Student: What is the target, and where does the binder sit?

Tutor: It is a Bet v I/Major latex protein domain-containing protein from Pentapetalae, a group of flowering plants. The site spans helices and strands rich in hydrophobic side chains, along with neighbouring loops. All structures and binding effects here are predictions from computer-built interfaces, not measurements.

Student: The target sequence is: MGVTSYVHESKTVVAPEKMFKALIIDSHNLIPKIAPEGIKNIVFIEGDGSVGSIKQTNFADGGHLKWMKHRIDAIDSEKLYCKYTLIESEPSFQKVECVVYEVKFEASGDGGCVCKMSSEYHSKEGVELEEEEIKKGKDKALGLFKVVEEHLIANPNY

The starting binder, a nanobody, is: QVQLVETGGGLVQPGGSLRLSCTASGFTFSDYIMNWVRQAPGKGLEWLSGIDDLLDAESYADSVKGRFTISRDNAKNTLYLQMNSLQPDDTAVYFCAREDFYDGLIASGRFDYWGQGTQVTVSS

Predicted structure:
């Protein structure tokens, strides 16, 4: 029933095509290699990466998250855009039905890029959302964005 | 200037209880998965428990399940660990740790900031 949305932007000196490739297209190969302390592997349990594919991230032992499944809803390599949905996880969702993400990488004019992302939380029927809402415009560029950025800077021929 | 400060450690007898607190500053606390990790003398790090608001979920390592309870108070930027039925093997330095990843991109599973730790000693 209820929907709560967030938006944010992250900047990097890395070109938009490289960031899109690393985080979206090639993530199942690259990410486990550069972030092995947190991510065991990423596998397609349905499809091959096209629309309708389901990608499962399996996290390393000894942490809170065990796995997450995302469905690819749209992908446009010319616009450097992807829409994907978190559909299942362990630990299981308690208040949320799914989370829909949209991400786009745009050139920043200095050789780097701006990564624009939105997330849209769909609450389960009858659940009251306490989050006020939304921290619109808040910068949340952490996690794998930074790990990928550091790797690509150190490996410019990627 | 992310800062995590643990308090509440001390000396207790076997079977006793302690409640640890971790006060956070310098970031939006509710956006992050928070964890408790311990290090016993001469041993490596052992993850104990985690909590997040995205999934509205808590998790526990088997070694502490049923004895320890994690909670958070986002209004106070504070993470808690209630520890019951403590045994000598629970003697360790206890750390709170922030998970590096945040919502939107794939979670990294990596802890990027740690507190200084608080000592818990369970001894007769």
């Amino acid at each position: 029933m209820g929907v709560t949305s967030y938006v944010h932007e992250s900047k990097t000196v890395v070109a938009p095509e490289k960031m899109f490739k690393a985080l979206i297209i090639d993530s199942h190969n690259l990410i486990p290699k550069i972030a092995p302390e947190g991510i065991k592997n990423i596998v397609f349990i349905e499809g091959d990466g096209s629309v309708g594919s389901i990608k499962q991230t399996n996290f390393a032992d000894g942490g809170h998250l065990k796995w997450m499944k995302h469905r690819i809803d749209a992908i446009d390599s010319e616009k450097l855009y992807c829409k994907y949905t978190l559909i299942e996880s362990e630990p299981s969702f308690q208040k949320v039905e799914c989370v829909v993400y949209e991400v786009k990488f745009e050139a920043s004019g200095d050789g780097g890029c701006v990564c624009k992302m939105s997330s849209e939380y769909h609450s389960k029927e009858g659940v009251e959302l306490e989050e006020e809402e939304i921290k619109k415009g808040k910068d949340k560029a952490l996690g794998l964005f930074k790990v990928v950025e550091e790797h690509l800077i150190a490996n410019p021929n990627y | 200037q992310v800062q995590l400060v643990e308090t509440g450690g001390g000396l207790v007898q076997p079977g006793g209880s302690l409640r640890l607190s971790c006060t956070a500053s310098g970031f939006t606390f509710s956006d992050y998965i928070m964890n408790w990790v311990r290090q016993a003398p001469g041993k490596g790090l052992e993850w104990l428990s985690g909590i997040d608001d995205l999934l509205d979920a808590e998790s526990y390592a088997d070694s502490v399940k049923g004895r320890f309870t994690i909670s958070r108070d986002n209004a106070k930027n504070t993470l808690y660990l209630q520890m019951n039925s403590l045994q000598p093997d629970d003697t360790a330095v206890y750390f709170c740790a922030r998970e590096d990843f945040y919502d939107g991109l794939i979670a990294s599973g990596r802890f990027d900031y740690w507190g200084q730790g608080t000592q818990v000693t369970v001894s007769s």

Numbering runs sequentially along each chain, without an antibody scheme. Each design mutates the best binder so far, called the reference, and is compared with it. What does S59H do?

Tutor: S59, in the binder's CDR2 loop, hydrogen-bonds to target H64. With histidine there, predicted binding is far weaker. The model cannot place the binder reliably, perhaps because the ring does not fit where a small hydroxyl does.

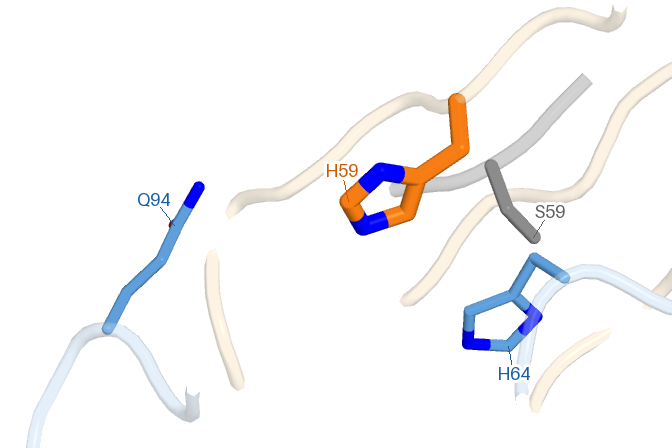
S59H is shown near target H64 and Q94, with the old side chain gray, the new one orange and target residues blue. The close-ups each come from a single predicted structure, whose polar contacts are dashed; only those that persist from model to model count as bonds in the text.

Student: How about D31K+Y102F?

Tutor: D31 in CDR1 forms a salt bridge with target K135, while Y102 in CDR3 grazes target K140 and A141. Predicted binding is essentially unchanged, so the start remains the reference. K31 only brushes target E132 and K136, and F102 skims target L144. A new hydrogen bond between binder T28 and target D139 may offset the lost bridge.

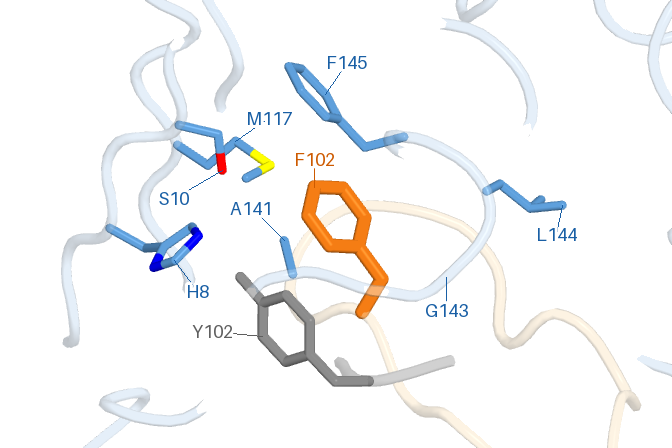
Y102F is shown with target residues including A141, G143 and L144.

Student: And L55F+L105V?

Tutor: L55 in CDR2 rests against target F93 and pairs backbones with Q94; L105 in CDR3 touches target F145. The design is about as likely to bind, by the model, and is not kept. F55 adds target M68 and L86, while V105 trades F145 for target L23 and a backbone hydrogen bond to Y84. The mutations could each be neutral, or could cancel.

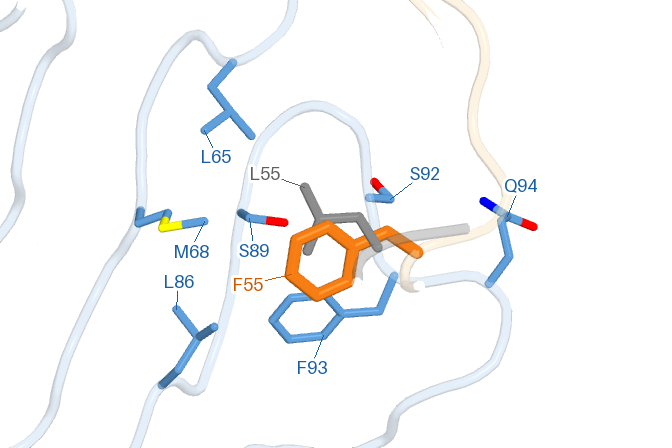
L55F appears among target residues including M68, L86, F93 and Q94.

Student: What happens with I33M+G109S?

Tutor: I33 in CDR1 lies against target H64 and L65, and G109 in CDR3 hardly reaches target E37 and G38. Predicted binding is stronger, and this becomes the reference. M33 keeps the same partners, while S109 meets target F59. The binder shifts, and its N35 and E99 hydrogen-bond to the backbone of target H64. Flexible methionine may permit that seating, though this pair cannot apportion the credit.

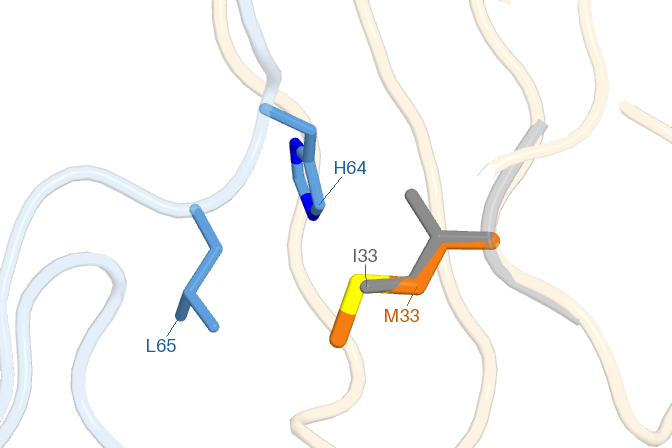
I33M is shown beside target H64 and L65, with the old binder laid onto the new pose.

Student: What about E99V+G104E?

Tutor: Both are in CDR3, where E99 bonds to the backbone of target H64, and the backbone of G104 to target Y84. By the model, this design is much less likely to bind, and no dependable pose emerges. Valine cannot make glutamate's hydrogen bond, and a charged side chain may not fit glycine's space; either could be responsible.

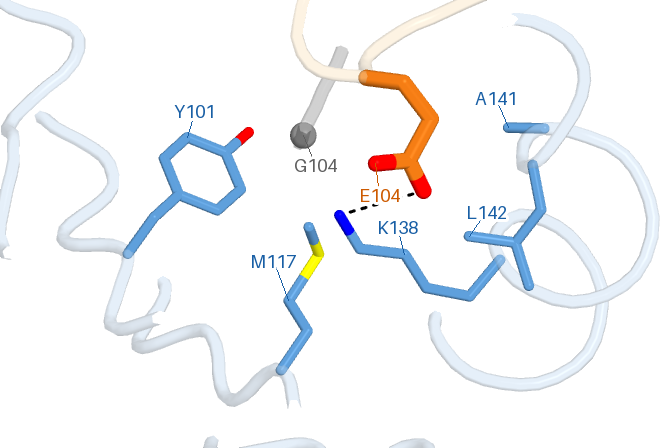
G104E is drawn with target residues including Y101, M117 and A141.

Student: What does A57S do?

Tutor: A57 in CDR2 touches target P91. The serine version is predicted to bind more tightly and is carried forward. S57 retains that contact and adds a hydrogen bond to target H64, so the likely benefit is a polar partner for little added bulk. Elsewhere, binder D100 gains a salt bridge with target K136, although binder D31 approaches the like-charged target E132.

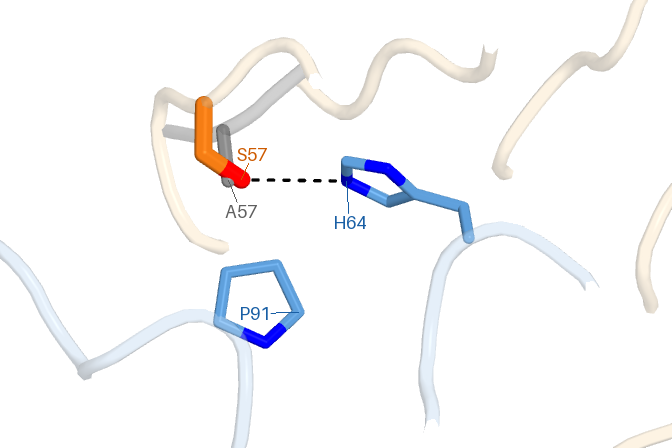
A57S is shown with target H64 and P91.

Student: And D56G?

Tutor: D56 in CDR2 leans on target Q94. Predicted binding is reduced. G56 pairs backbones with that glutamine, and nearby binder residues gain backbone hydrogen bonds to target K95, but binder D103 and L105 lose packing against target H70 and L23, respectively. Glycine may loosen the loop enough to outweigh the added bonds.

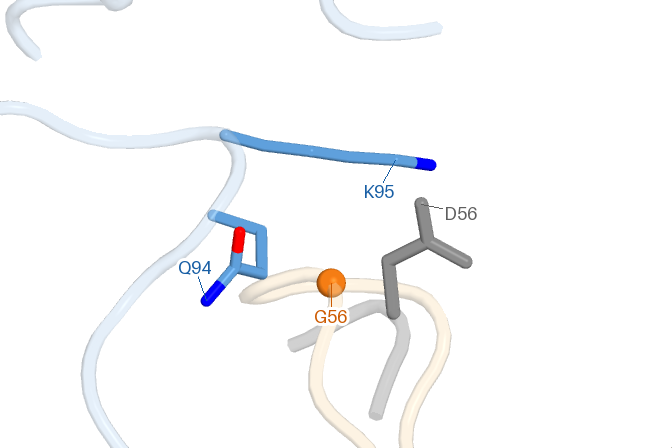
D56G is shown beside target Q94 and K95.

Student: How does Y32P+F111Y fare?

Tutor: Y32 in CDR1 contacts target K136, and F111 in CDR3 contacts target G63. The pair is predicted to bind far more weakly. Y111 hydrogen-bonds to the backbone of target G62, but P32 has no lasting partner, the pose moves, and binder D100 loses its salt bridge. Proline's restricted backbone may distort CDR1, though its effect is not isolated.

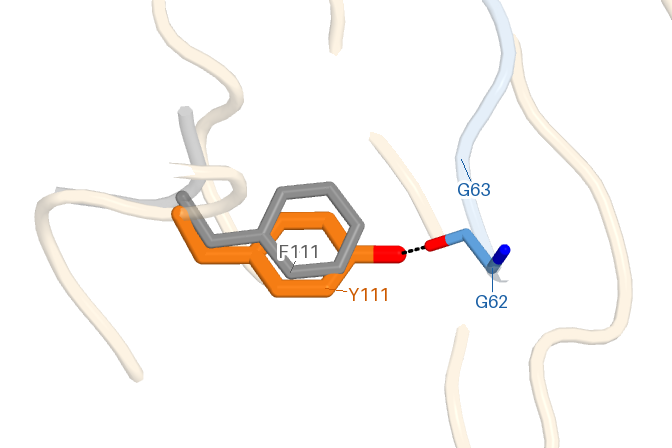
F111Y appears near target G62 and G63, with the old binder laid onto the new pose.

Student: What about F101Y+L105V?

Tutor: In CDR3, F101 lies against target L65 and M68. L105 now nestles among target L23, M117, L142 and F145, and pairs backbones with A141. Predicted binding is weaker. The new tyrosine keeps phenylalanine's partners, whereas V105 retains only target L23 and adds a backbone bond to Y84. Valine may underfill the space. It is tolerated alongside L55F in the starting binder, possibly because leucine has less packing to lose there.

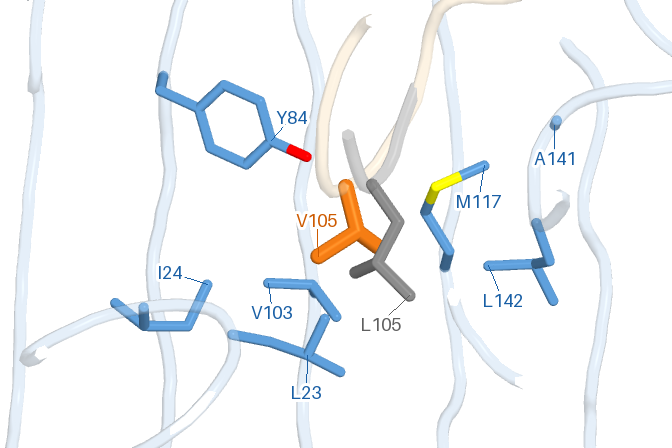
L105V is drawn with target residues including L23, Y84, M117 and L142.

Student: And L55M+I106Y?

Tutor: L55 touches target P91 and F93, while I106 in CDR3 sits among target L23, I31 and L144. Predicted binding is greatly reduced. M55 adds target L65 and S92, and Y106 reaches a different patch, including target H8, S10 and F145. The pose shifts, separating binder F101 from target L65. Tyrosine may be too large for isoleucine's niche, so its new contacts could reflect displacement.

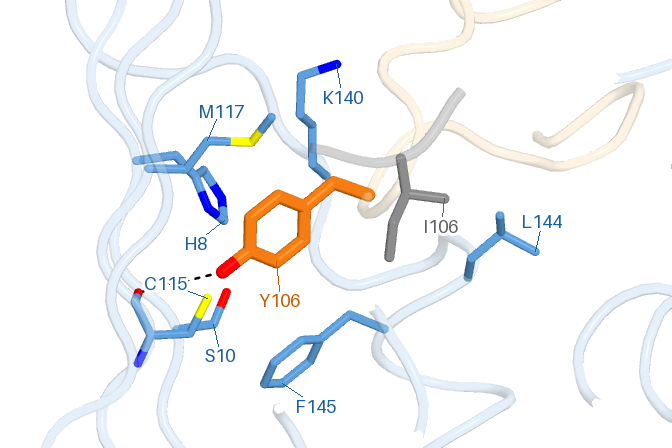
I106Y is shown near target H8, S10, L144 and F145, with the old binder laid onto the new pose.

Student: What happens with M33I alone?

Tutor: M33 rests on target H64 and L65. Restoring isoleucine makes the design far less likely to bind, by the model. I33 touches the same residues, yet the binder moves, and its N35 and E99 lose hydrogen bonds to the backbones of target H64 and L65, respectively. This isolates methionine's value in the reference: its unbranched chain probably lets those polar groups settle against the loop.

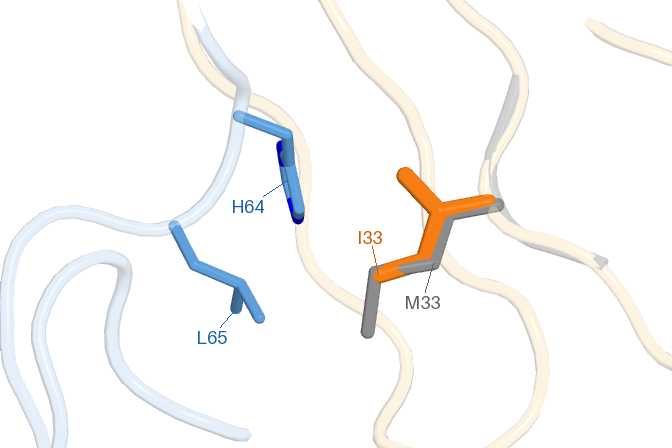
M33I appears beside target H64 and L65, with the old binder laid onto the new pose.

Student: How about E99S+D103F?

Tutor: E99 bonds to the target backbone at H64 and L65; D103, also in CDR3, hydrogen-bonds to target H70 and Y101. Predicted binding is much weaker. S99 makes no persistent contact, and F103 lies against target M68, L86 and Y101 without hydrogen bonds. Serine is probably too short, and hydrophobic packing may not replace aspartate's polar interactions.

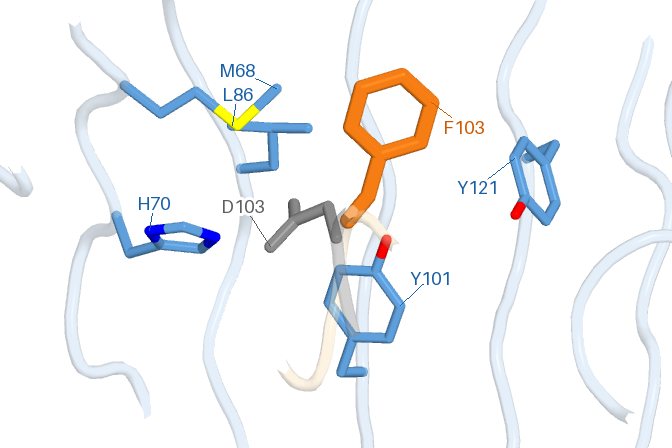
D103F is drawn with target M68, H70, L86, Y101 and Y121.

Student: What does N35Y+S109K do?

Tutor: N35 in CDR1 bonds to the backbone of target H64, while S109 touches target F59 and pairs backbones with G38. By the model, binding is far less likely. There is no trustworthy pose to read contacts from. Both replacements are much larger, so crowding is plausible.

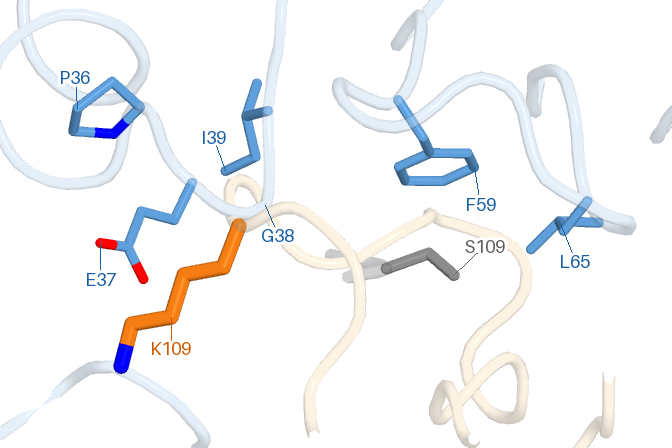
S109K is shown near target G38, F59 and L65, with the variant laid onto the earlier design's pose.

Student: And M33F+F101L?

Tutor: M33 contacts target H64 and L65, and F101 contacts target L65 and M68. This design is predicted to bind much more weakly. F33 keeps methionine's partners, but the pose changes, L101 meets target K140 instead, and binder E99 loses its bond to target H64. The original pair may fit around target L65 in a way the new shapes cannot.

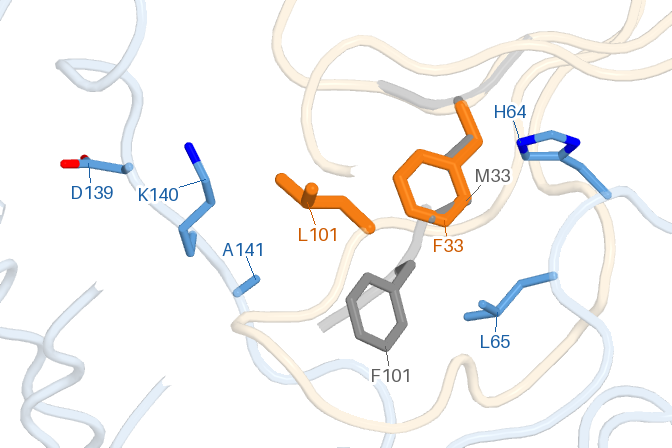
M33F+F101L appears with target H64, L65 and K140, with the old binder laid onto the new pose.

Student: What about Y102F+F111I?

Tutor: Y102 now lies along target K140, G143 and L144, and F111 touches target G63. Predicted binding is improved, making this the reference. F102 keeps the same partners, while I111 only skims target G62 and G63. Binder N35 and E99 now reach target G63, and binder S109 reaches target L65. Less bulk at 111 may let neighbours close in, but neither mutation is tested alone.

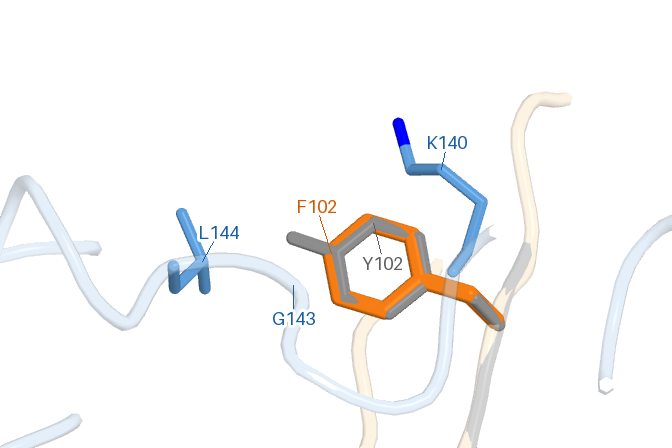
Y102F is shown with target K140, G143 and L144.

Student: How does I106L+S109K fare?

Tutor: I106 contacts target L23, I31 and L144; S109 pairs backbones with target G38 and touches F59 and L65. Predicted binding is sharply reduced. L106 loses target L23. K109 keeps target F59 and bonds to the backbone of A60, but gives up G38 and L65. Both designs containing S109K fare badly, which suggests a poor fit for lysine without proving it.

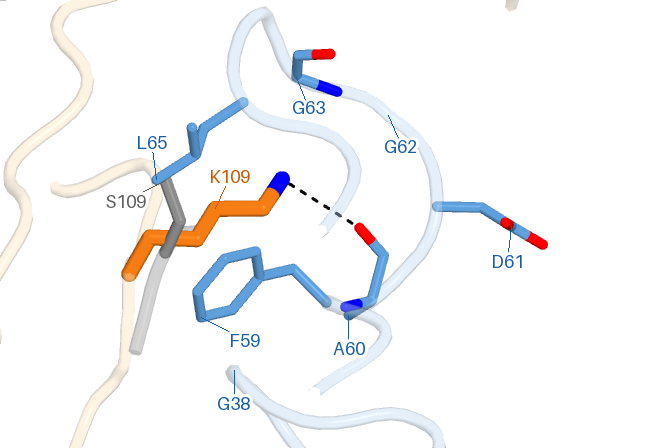
S109K is drawn with target residues including G38, F59, A60 and L65.

Student: What happens with F102M+G104A?

Tutor: F102 covers target K140, G143 and L144, and the backbone of G104 bonds to target Y84. The model makes this design much less likely to bind. M102 retains only target G143. A104 keeps the bond and adds target M117 and A141, but binder D103 loses its hydrogen bond to target H70. The added methyl may displace the loop, and losing the ring may also cost packing.

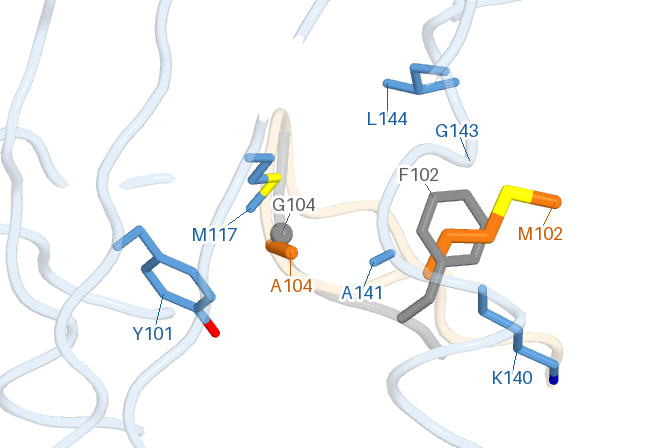
F102M+G104A appears with target residues including M117, A141 and G143.

Student: And S59M?

Tutor: S59 hydrogen-bonds to target H64 and touches P91. With methionine, predicted binding is weaker. M59 contacts both residues but lacks the hydrogen bond. Together with S59H, this suggests the position suits a small hydroxyl side chain.

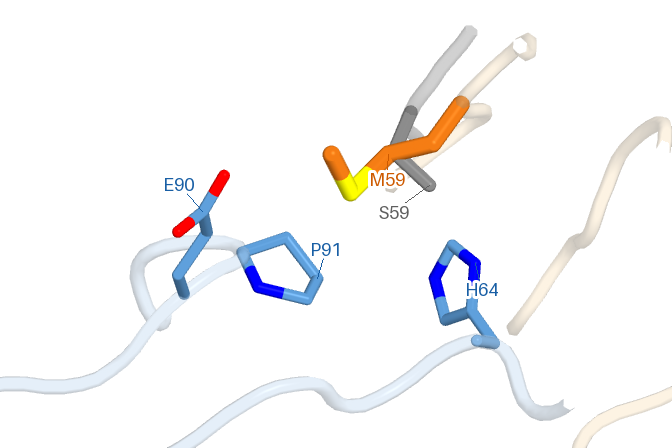
S59M is shown with target H64, E90 and P91.

Student: Which design is best overall?

Tutor: The one carrying I33M+A57S+Y102F+G109S+F111I, which is predicted to bind far more tightly than the start and has a confidently modelled interface.

Its sequence is: QVQLVETGGGLVQPGGSLRLSCTASGFTFSDYMMNWVRQAPGKGLEWLSGIDDLLDSESYADSVKGRFTISRDNAKNTLYLQMNSLQPDDTAVYFCAREDFFDGLIASSRIDYWGQGTQVTVSS

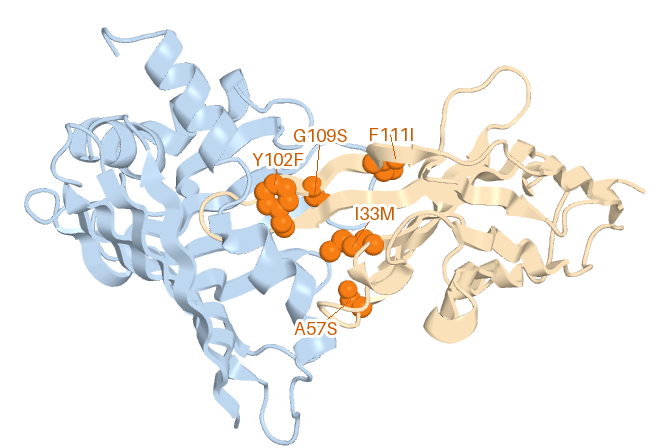
The final complex is shown with the target pale blue, the binder pale orange and side chains that differ from the start as orange spheres.

Student: So what does this target want from a binder?

Tutor: The predictions favor a close polar fit around target H64. Binder D52, S57 and S59 hydrogen-bond to it, N35 and E99 hold its backbone, and flexible M33 and framework W47 rest alongside.

In CDR3, they favor aromatic rings at 101 and 102, with leucine at 105 and isoleucine at 106 against the hydrophobic surface around target L23. Binder D103 supplies hydrogen bonds to target H70 and Y101, and binder D100 pairs with target K136. Glycine at 104, serine at 109 and isoleucine at 111 complete the preferred set, though the CDR3 comparisons all rest on paired mutations.

The clearest things to avoid in the binder are isoleucine at 33, glycine at 56 and larger residues at 59. Paired mutations also caution against proline at 32, extra bulk at 35, 104, 106 or 109, and removing the carboxylates at 99 and 103. Added contacts alone do not ensure stronger predicted binding; the favored side chains leave the surrounding hydrogen bonds intact.